# Nanobody design against a Chlorovirus NFACT RNA-binding domain-containing protein

The target is NFACT RNA-binding domain-containing protein from Chlorovirus, and the binder is a nanobody of 124 residues. The structures and the outcomes described here are all computed, not measured, so whether any of these designs really binds is unknown. Residues are numbered sequentially along each chain shown.

Target sequence: MNMKFFEHNGFSVVAGTNARENDVLTMSSRTGDLWFHASGVPGSHVIVKSAANVDTDTVKFAAGIAAKMSKAPAGAVSVDYTDVSNVEKRKFSKAGEVFLLEFQTVYCRK

Starting nanobody sequence: QVQLQESGGGLVQAGDSLRLSCAASGRISDLFLMGWFRQAPGKEREFVAGINVDIGRAHYADFVKGRFTISRDNVKNTVYLQMNSLKPEDTAVYYCAARDGPRGRLSVDGFDYWGQGTQVTVSS

Predicted structure:
């Protein structure tokens, strides 16, 4: 595993570096962890661990990681985020492919 | 195209149980989520419960958790809503809904296919 680890404002942030790491990271996370991914492009899944009282700066930080670690071109990037409990797979989902029950979107620059 | 057909509605007394069914037909292989909404007179249609059709994970609105249970029969492509301890406040038209898209919300706008509805009336 070659996941990337960060800390921000007391929160642990973890990013997958490929589709398999994204699956392992996302599927091993639990309710209360916050999940991030750049909208509509391939990219890292980014998890803020134990995010119940997460601040806006930490959300922007994690979204920035998701934008930077995505295939989005430089410039404006939309990043989806949600509690990991809203992230599910289907029977024939490819590695890294997920379905969102609910999400919010934040705007980032790459 | 997906067709949804509800059944099982009716008139019951407070405290009774009722089981709703929703059969899905058509191009159902791409469905991700099936579930139930309800609409009381003069109110907006609201999410009640949903189920991931592949893995069977259920999701509930806060107000019905504990009294209602959603389940799925994978062979029949049918979703059930078991409603226990019914209250007059549960009186509504109940709609089956389904979604095949990978991104959405648990609101009316997040579902692609709708049944015609079945009336549930709970008298005091």
């Amino acid at each position: 595993m070659n996941m990337k680890f960060f800390e921000h404002n007391g929160f642990s942030v973890v990013a997958g570096t490929n589709a398999r790491e994204n699956d392992v990271l996302t599927m091993s996370s639990r309710t209360g962890d916050l999940w991030f991914h750049a909208s509509g492009v391939p990219g890292s899944h980014v998890i803020v661990k134990s995010a119940a009282n997460v601040d806006t700066d930490t959300v922007k930080f994690a979204a920035g990681i998701a934008a930077k670690m995505s295939k989005a071109p430089a410039g404006a990037v939309s990043v989806d985020y949600t509690d990991v409990s809203n992230v599910e797979k289907r029977k024939f989902s490819k590695a890294g492919e997920v379905f969102l029950l609910e999400f919010q979107t934040v705007y980032c620059r790459k | 195209q997906v067709q949804l057909q509800e059944s099982g509605g009716g008139l019951v007394q407070a405290g009774d149980s009722l089981r709703l069914s929703c059969a899905a037909s058509g191009r159902i292989s791409d469905l991700f989520l099936m579930g139930w909404f309800r609409q009381a007179p003069g109110k907006e249609r609201e999410f009640v419960a949903g189920i991931n059709v592949d893995i069977g994970r259920a999701h509930y609105a806060d107000f019905v958790k504990g009294r209602f249970t959603i389940s799925r029969d994978n062979v029949k492509n049918t979703v059930y809503l078991q409603m226990n301890s019914l209250k007059p406040e549960d009186t509504a038209v109940y709609y089956c809904a389904a979604r095949d898209g990978p991104r959405g919300r648990l609101s009316v706008d997040g579902f692609d296919y709708w049944g015609q509805g079945t009336q549930v009336t709970v008298s005091s």

The starting design sits mainly on two stretches of target loop: the charged run E88, K89, R90, K91 and the mostly greasy run F99, L100, L101, E102, F103. All three CDRs take part.

In CDR1, the backbones of S29, D30 and L31 hydrogen-bond to target R90. The F32 side chain packs on target E88, R90, F99 and L101, and L33 packs on L101.

In CDR2, N52 hydrogen-bonds to target E88 and to the backbone of K89. D54 forms a salt bridge with R90, while I55 and R57 pack on E88. H59 hydrogen-bonds to E88 and packs on L101.

In CDR3, R99 reaches the backbone of target L100, and P102 packs on F99 while pairing backbone to backbone with L100. R103 forms a salt bridge with D80, on a target strand, and packs on F103. L106 packs on E102.

## 1. L31P, F32Y, P102L

This round makes two swaps in CDR1, L31P and F32Y, and one in CDR3, P102L. Together they are predicted to weaken binding, and the starting design stays the best design so far. The old residues supply a backbone hydrogen bond to target R90 (L31), broad packing around F99 (F32), and packing on F99 plus a backbone pairing with L100 (P102). The variant has no reliable modelled pose, so its own contacts are unknown. Proline has no backbone N–H to offer, which may matter at a position that works through its backbone, but the three swaps are not separated.

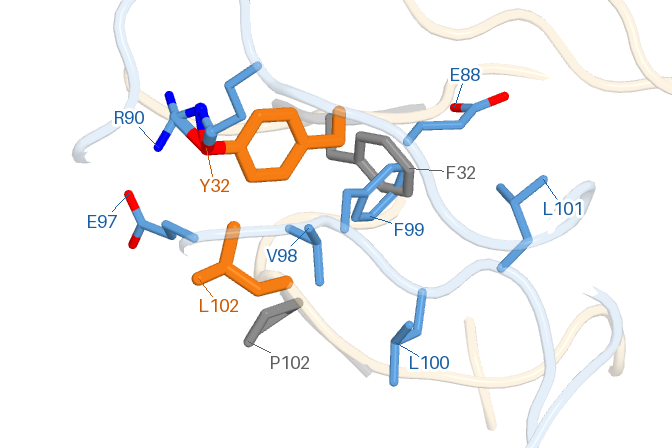
F32Y and P102L near target residues E88, R90, F99 and L101, with old side chains in gray, new ones in orange and the target in blue. Dashes in these pictures mark polar contacts in a single prediction; only those that persist from model to model count as bonds in the text.

## 2. H59N, L106I

Here H59N changes CDR2 and L106I changes CDR3. The predicted effect is strongly negative, and neither swap is kept. H59 hydrogen-bonds to target E88 and packs on L101, while L106 packs on E102. No dependable pose is available for the variant. Asparagine is smaller than histidine and may cover L101 less well, though L106I could equally be responsible.

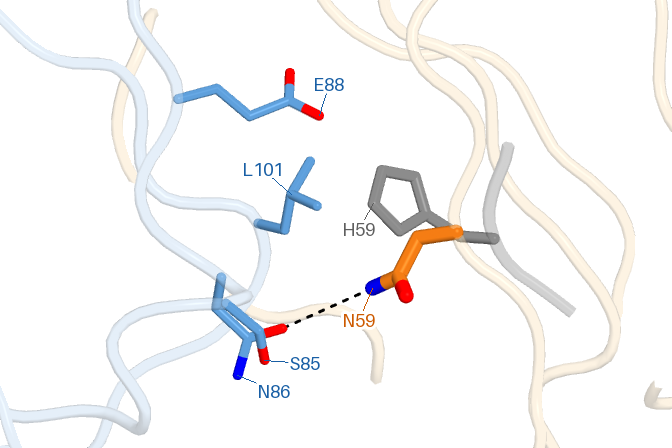
H59N near target residues S85, N86, E88 and L101.

## 3. L33F, L106K

L33F enlarges a greasy CDR1 side chain, and L106K puts a positive charge in CDR3. Predicted affinity is about level with the best design so far, which remains the starting design. F33 still packs on target L101, as L33 does. K106 gives up packing on E102 but hydrogen-bonds to N86, packs on L101 and gains a backbone hydrogen bond to E102. Nearby, G104 and R105 pick up backbone pairings with L100, L101 and E102. The contacts do not explain why these additions bring no predicted gain.

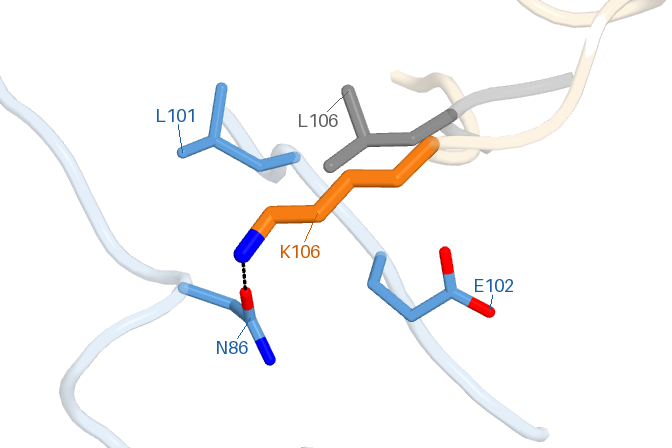
L106K near target residues N86, L101 and E102.

## 4. L31I, R103K

L31I is a subtle change of shape in CDR1, and R103K exchanges one positive side chain for another in CDR3. The pair comes out ahead in the prediction, so both swaps are carried forward. I31 keeps the backbone hydrogen bond to target R90. K103 keeps the salt bridge with D80 and the packing on F103, and adds a hydrogen bond to S39 and packing on L100. G104 also gains a backbone pairing with L100. The fuller set of contacts around K103 may account for the gain, but L31I is not tested alone.

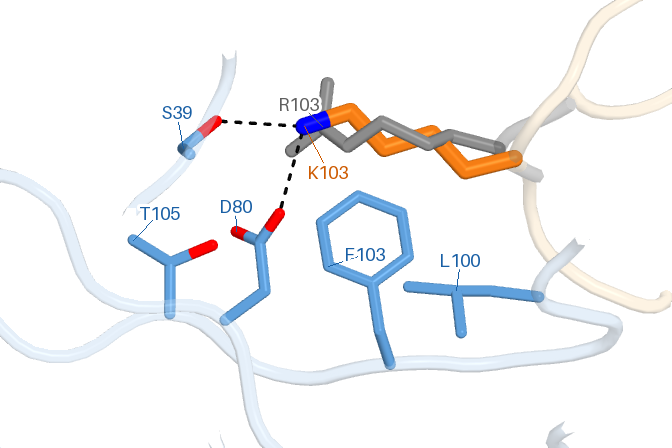
R103K near target residues S39, D80, L100 and F103.

## 5. P102G, L106M

Both swaps are in CDR3: P102G removes a side chain, and L106M brings in a longer, flexible one. This variant is expected to be a weaker binder, and the best design so far is unchanged. G102 keeps the backbone pairing with target L100 but loses the packing on F99. M106 still packs on E102, adds packing on L101 and makes a backbone hydrogen bond to E102. The lost cover over F99 is a plausible cause, since glycine has no side chain to replace it.

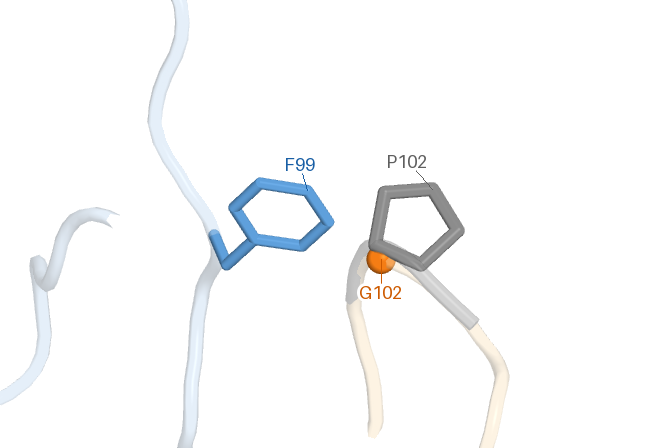
P102G near target residue F99.

## 6. H59R, L106M

H59R puts a long, positive side chain in CDR2, and L106M returns in CDR3. The prediction calls it roughly even, and neither swap is adopted. R59 forms a salt bridge with target E88, hydrogen-bonds to N86 and the backbone of S85, and still packs on L101. M106 packs on L101 and E102 and adds a backbone hydrogen bond to E102. Elsewhere, F32 and R57 lose their packing on E88, and N52 loses its hydrogen bond to the backbone of K89. These losses may offset the gains.

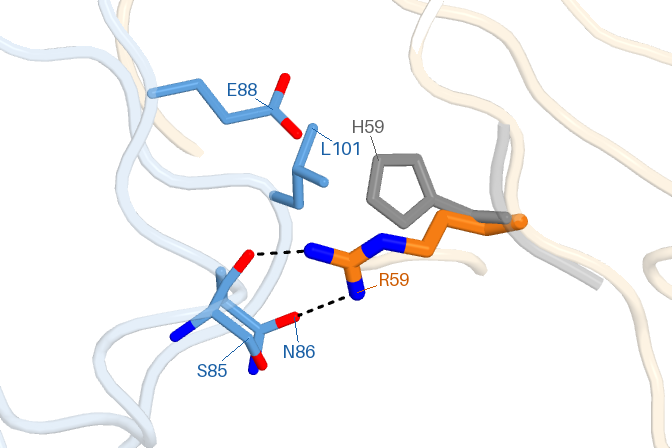
H59R near target residues S85, N86, E88 and L101.

## 7. P102G, K103R

P102G is tried beside K103R, which restores the starting arginine in CDR3. Predicted affinity falls sharply, and the best design so far keeps P102 and K103. P102 packs on target F99, while K103 bonds to S39 and D80 and packs on L100 and F103. The variant's pose is too uncertain to read. Charge alone is a poor explanation, because arginine is also positive and bridges D80 in the starting design.

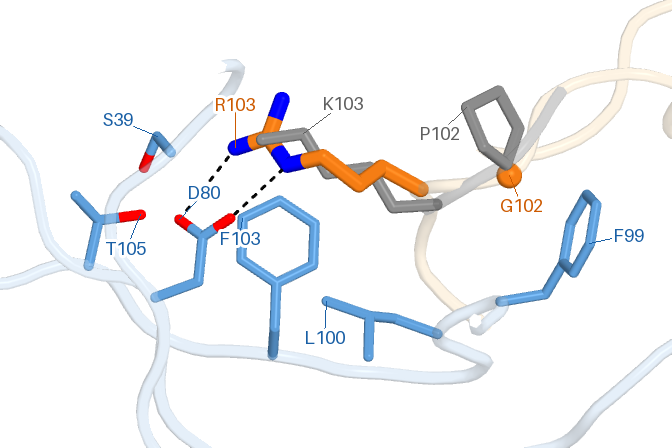
K103R and P102G near target residues S39, D80, F99, L100 and F103.

## 8. P102S, K103V

P102S places a small polar residue in CDR3, and K103V replaces lysine with an uncharged, greasy side chain. This pair is also predicted to weaken binding by a wide margin, and it is dropped. The positions are the same two that cover target F99 and reach D80 and S39. Without a trustworthy pose the new contacts cannot be listed, but valine cannot form a salt bridge with D80, which probably hurts.

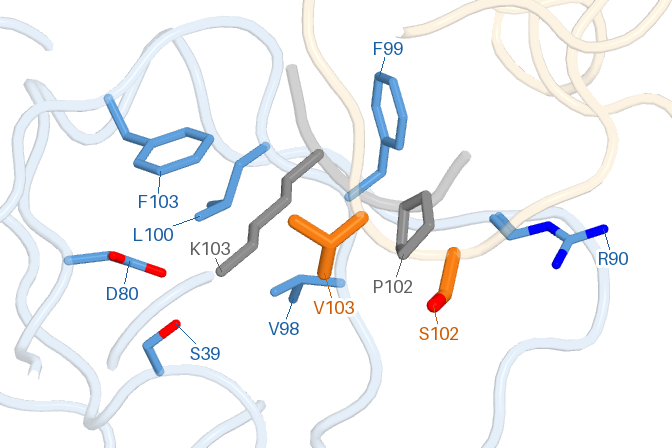
K103V and P102S near target residues S39, D80, F99, L100 and F103.

## 9. I28T, P102G, K103P

I28T lies in CDR1, where I28 has no steady contact with the target; P102G and K103P alter CDR3. The trio falls far behind in the prediction, and nothing carries over. K103P removes the side chain that bonds to target S39 and D80, and proline has no charge to offer in its place. That loss is a likely contributor, although the modelled pose is unreliable and the three swaps arrive together.

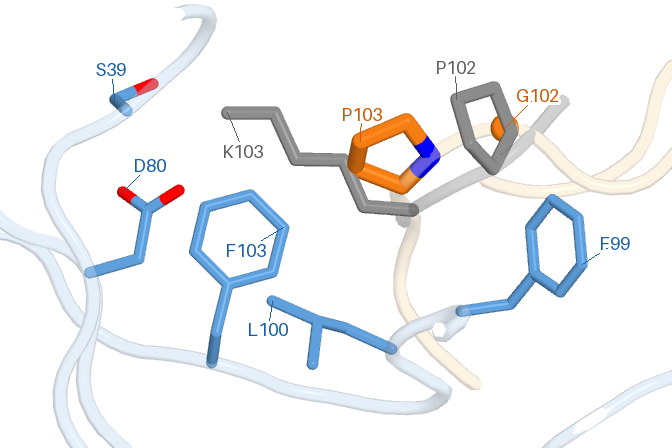
K103P and P102G near target residues S39, D80, F99, L100 and F103.

## 10. R99W, P102G, K103R

R99W joins P102G and K103R, all in CDR3. The result is expected to be a much weaker binder, and the best design so far stands. R99 hydrogen-bonds to the backbones of target L100 and L101. Tryptophan is bulky and uncharged and may not replace those bonds. However, P102G with K103R fares just as badly in round 7, so R99W cannot be singled out, and the new pose is not dependable.

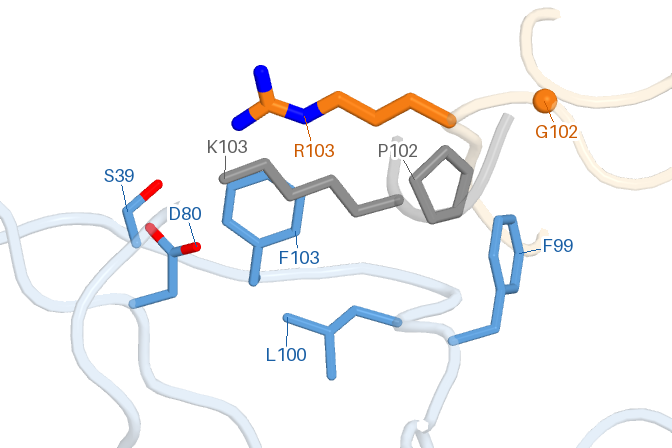
K103R and P102G near target residues S39, D80, F99, L100 and F103.

## 11. L33Y, I55R

L33Y adds an aromatic ring with a polar group in CDR1, and I55R adds a positive charge in CDR2. Binding is predicted to weaken greatly, and both swaps are left behind. L33 packs on target L101, while I55 makes only slight contact with E88 and K89. The variant's contacts cannot be resolved. A positive side chain near K89 may be unwelcome, but L33Y is just as open to blame.

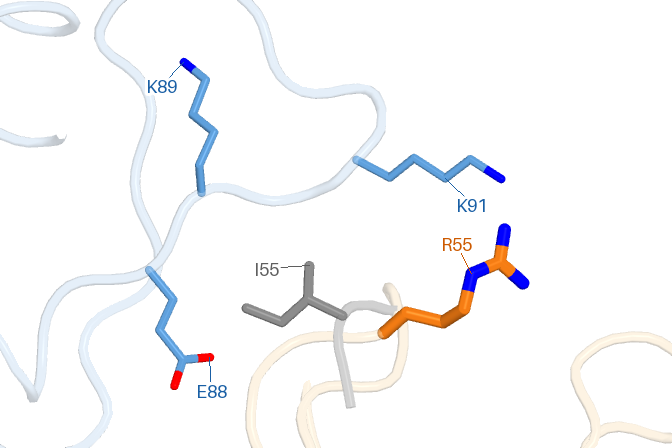
I55R near target residues E88, K89 and K91.

## 12. L33R, K103N, G104N

L33R puts a charge in CDR1, while K103N and G104N change neighbors in CDR3. The predicted effect is strongly negative, so the best design so far does not move. L33 packs on target L101, K103 bridges D80, and G104 pairs through its backbone with L100. No pose is firm enough to show what replaces these contacts. Losing the charge that faces D80 is one plausible cause among the three swaps.

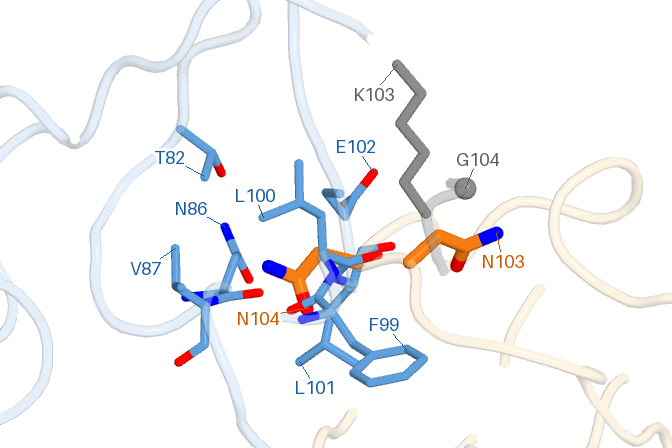
G104N and K103N laid onto the earlier design's pose, near target residues N86, L100, L101 and E102.

## 13. L33Y, P102G, G104D

L33Y returns in CDR1, with P102G and G104D in CDR3. The combination lands far behind in the prediction, and none of it is retained. The old residues pack on target L101 (L33) and F99 (P102), and both P102 and G104 pair through their backbones with L100. The new arrangement is not confidently modelled. Aspartate brings bulk and negative charge where glycine has neither, which may disturb this tight stretch.

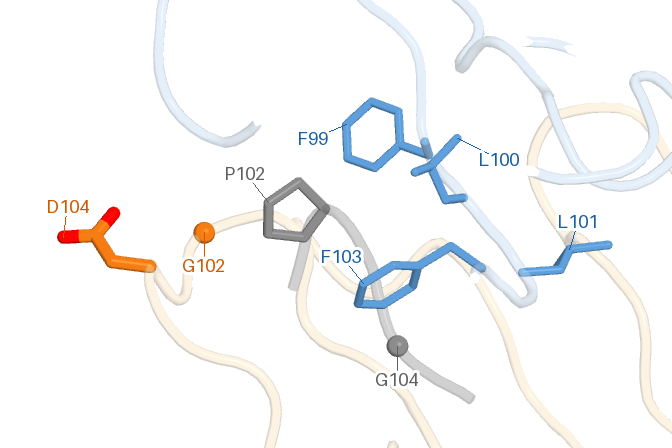
G104D and P102G laid onto the earlier design's pose, near target residues F99, L100, L101 and F103.

## 14. F32W, P102G

F32W enlarges the aromatic side chain in CDR1, and P102G is made in CDR3. Predicted affinity rises, and both swaps join the best design so far. W32 packs on target R90, F99, L100 and L101, gaining L100 but giving up E88. G102 keeps its backbone pairing with L100 and loses the packing on F99. The larger ring system may make up for the missing proline over F99, although F32W is not tried without P102G.

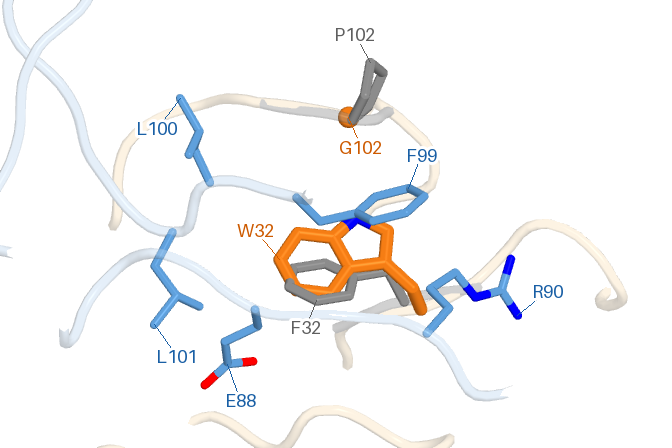
F32W and P102G near target residues E88, R90, F99, L100 and L101.

## 15. G104S, L106A

Both swaps shift CDR3: G104S adds a small side chain, and L106A trims one. The variant is expected to bind much more weakly, and the best design so far is kept. G104 pairs through its backbone with target L100, and L106 packs on E102. The pose gives no firm contacts to compare. Alanine's small size probably reduces packing at 106, but the share due to G104S is unknown.

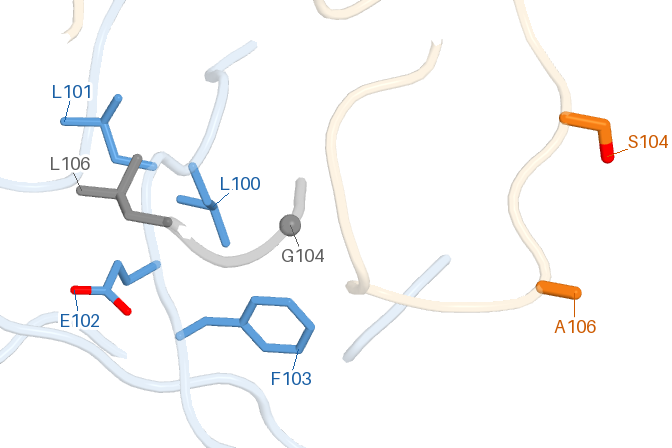
G104S and L106A laid onto the earlier design's pose, near target residues L100, L101, E102 and F103.

## 16. I31M, L33E

I31M and L33E both fall in CDR1. Together they are predicted to weaken binding severely, and I31 and L33 remain. I31 contributes a backbone hydrogen bond to target R90, and L33 packs on L101. The model offers no convincing pose for the pair. A negative charge is a poor match for greasy L101, which makes L33E a reasonable suspect.

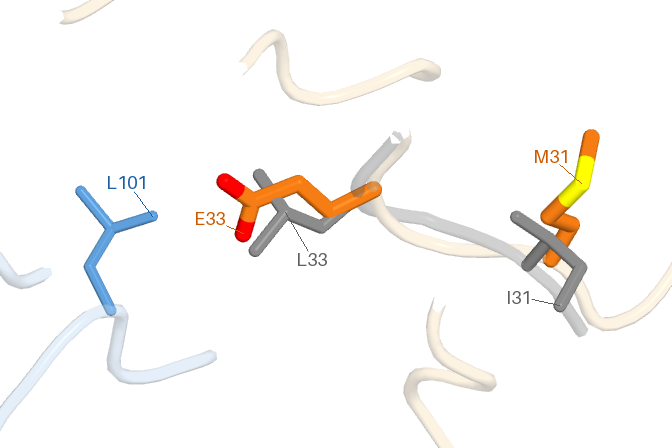
I31M and L33E laid onto the earlier design's pose, near target residue L101.

## 17. G104W, L106K

G104W puts a very large side chain in CDR3, and L106K returns close by. The prediction drops steeply, and neither swap is carried forward. G104 pairs through its backbone with target L100, and L106 packs on E102. The variant's contacts remain unclear. L106K is about neutral beside L33F in round 3, so the bulk of W104 is the likelier problem, though the background differs.

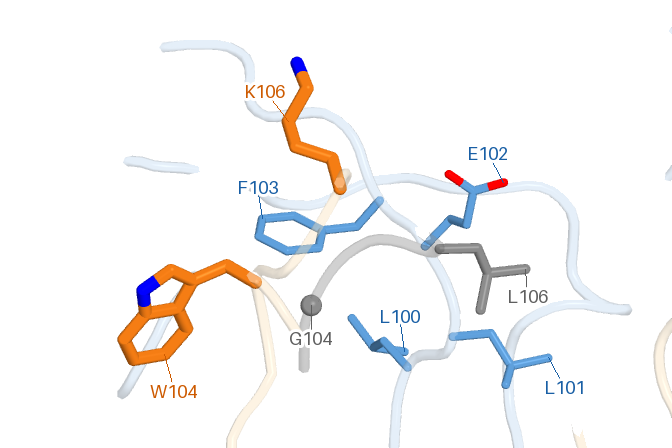
G104W and L106K laid onto the earlier design's pose, near target residues L100, L101, E102 and F103.

## 18. R57H, H59R, L106M

R57H and H59R exchange the residue types at two CDR2 positions, and L106M is made in CDR3. This variant comes out ahead in the prediction, and all three swaps are adopted. R57 bridges target E88 and hydrogen-bonds to the backbone of S85; H57 hydrogen-bonds to E88 and packs on it. R59 takes over the bond to the S85 backbone but gives up H59's contacts with E88 and L101. M106 trades packing on E102 for packing on L101 and a backbone hydrogen bond to E102, and W32 regains packing on E88. The benefit may come from dividing E88 and S85 between two side chains, but no single swap is isolated.

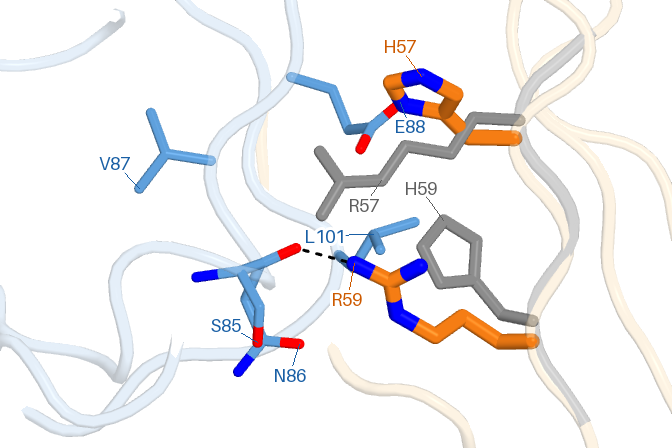
H59R and R57H near target residues S85, N86, E88 and L101.

## The best design and what the target wants

The best design overall is the one from round 18. It carries L31I, F32W, R57H, H59R, P102G, R103K and L106M, and is predicted to bind far more strongly than the starting design.

Final nanobody sequence: QVQLQESGGGLVQAGDSLRLSCAASGRISDIWLMGWFRQAPGKEREFVAGINVDIGHARYADFVKGRFTISRDNVKNTVYLQMNSLKPEDTAVYYCAARDGGKGRMSVDGFDYWGQGTQVTVSS

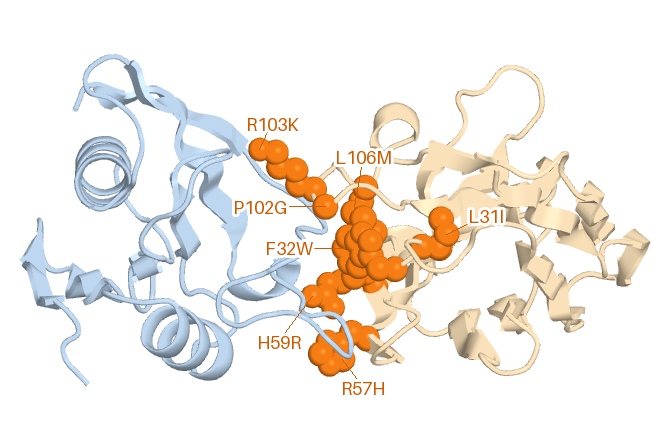
The whole final complex, with the target in pale blue, the binder in pale orange and the changed side chains as orange spheres.

The predictions favor a binder that covers the greasy target stretch F99 to L101 while answering the charges around it. At 32, a large aromatic side chain fits that role: tryptophan appears in a winning pair, and tyrosine in a losing trio. At 33, a greasy residue facing L101 looks safest. Phenylalanine is about neutral in its pair, while tyrosine, arginine and glutamate appear only in variants that fall far behind.

Position 103 favors lysine, which reaches D80 and S39. Arginine serves in the starting design, but every later replacement of K103 sits in a heavily losing combination. Position 104 favors glycine, since asparagine, aspartate, serine and tryptophan all come with large predicted losses, always alongside other swaps.

In CDR2, histidine at 57 and arginine at 59 work as part of a winning set facing E88 and S85. N52 and D54 are never varied, yet they hold E88, K89, R90 and K91 throughout the final interface, so keeping them polar and acidic, respectively, is sensible.

Some positions depend on their partners. P102G loses in several combinations and wins beside F32W. L106M ranges from a loss to a gain depending on its company, while isoleucine and alanine at 106 appear only in heavy losses. At 31, isoleucine is the favored choice, with proline and methionine both in losing sets. The predictions advise against putting charge at 33, bulk at 104, or an uncharged side chain at 103.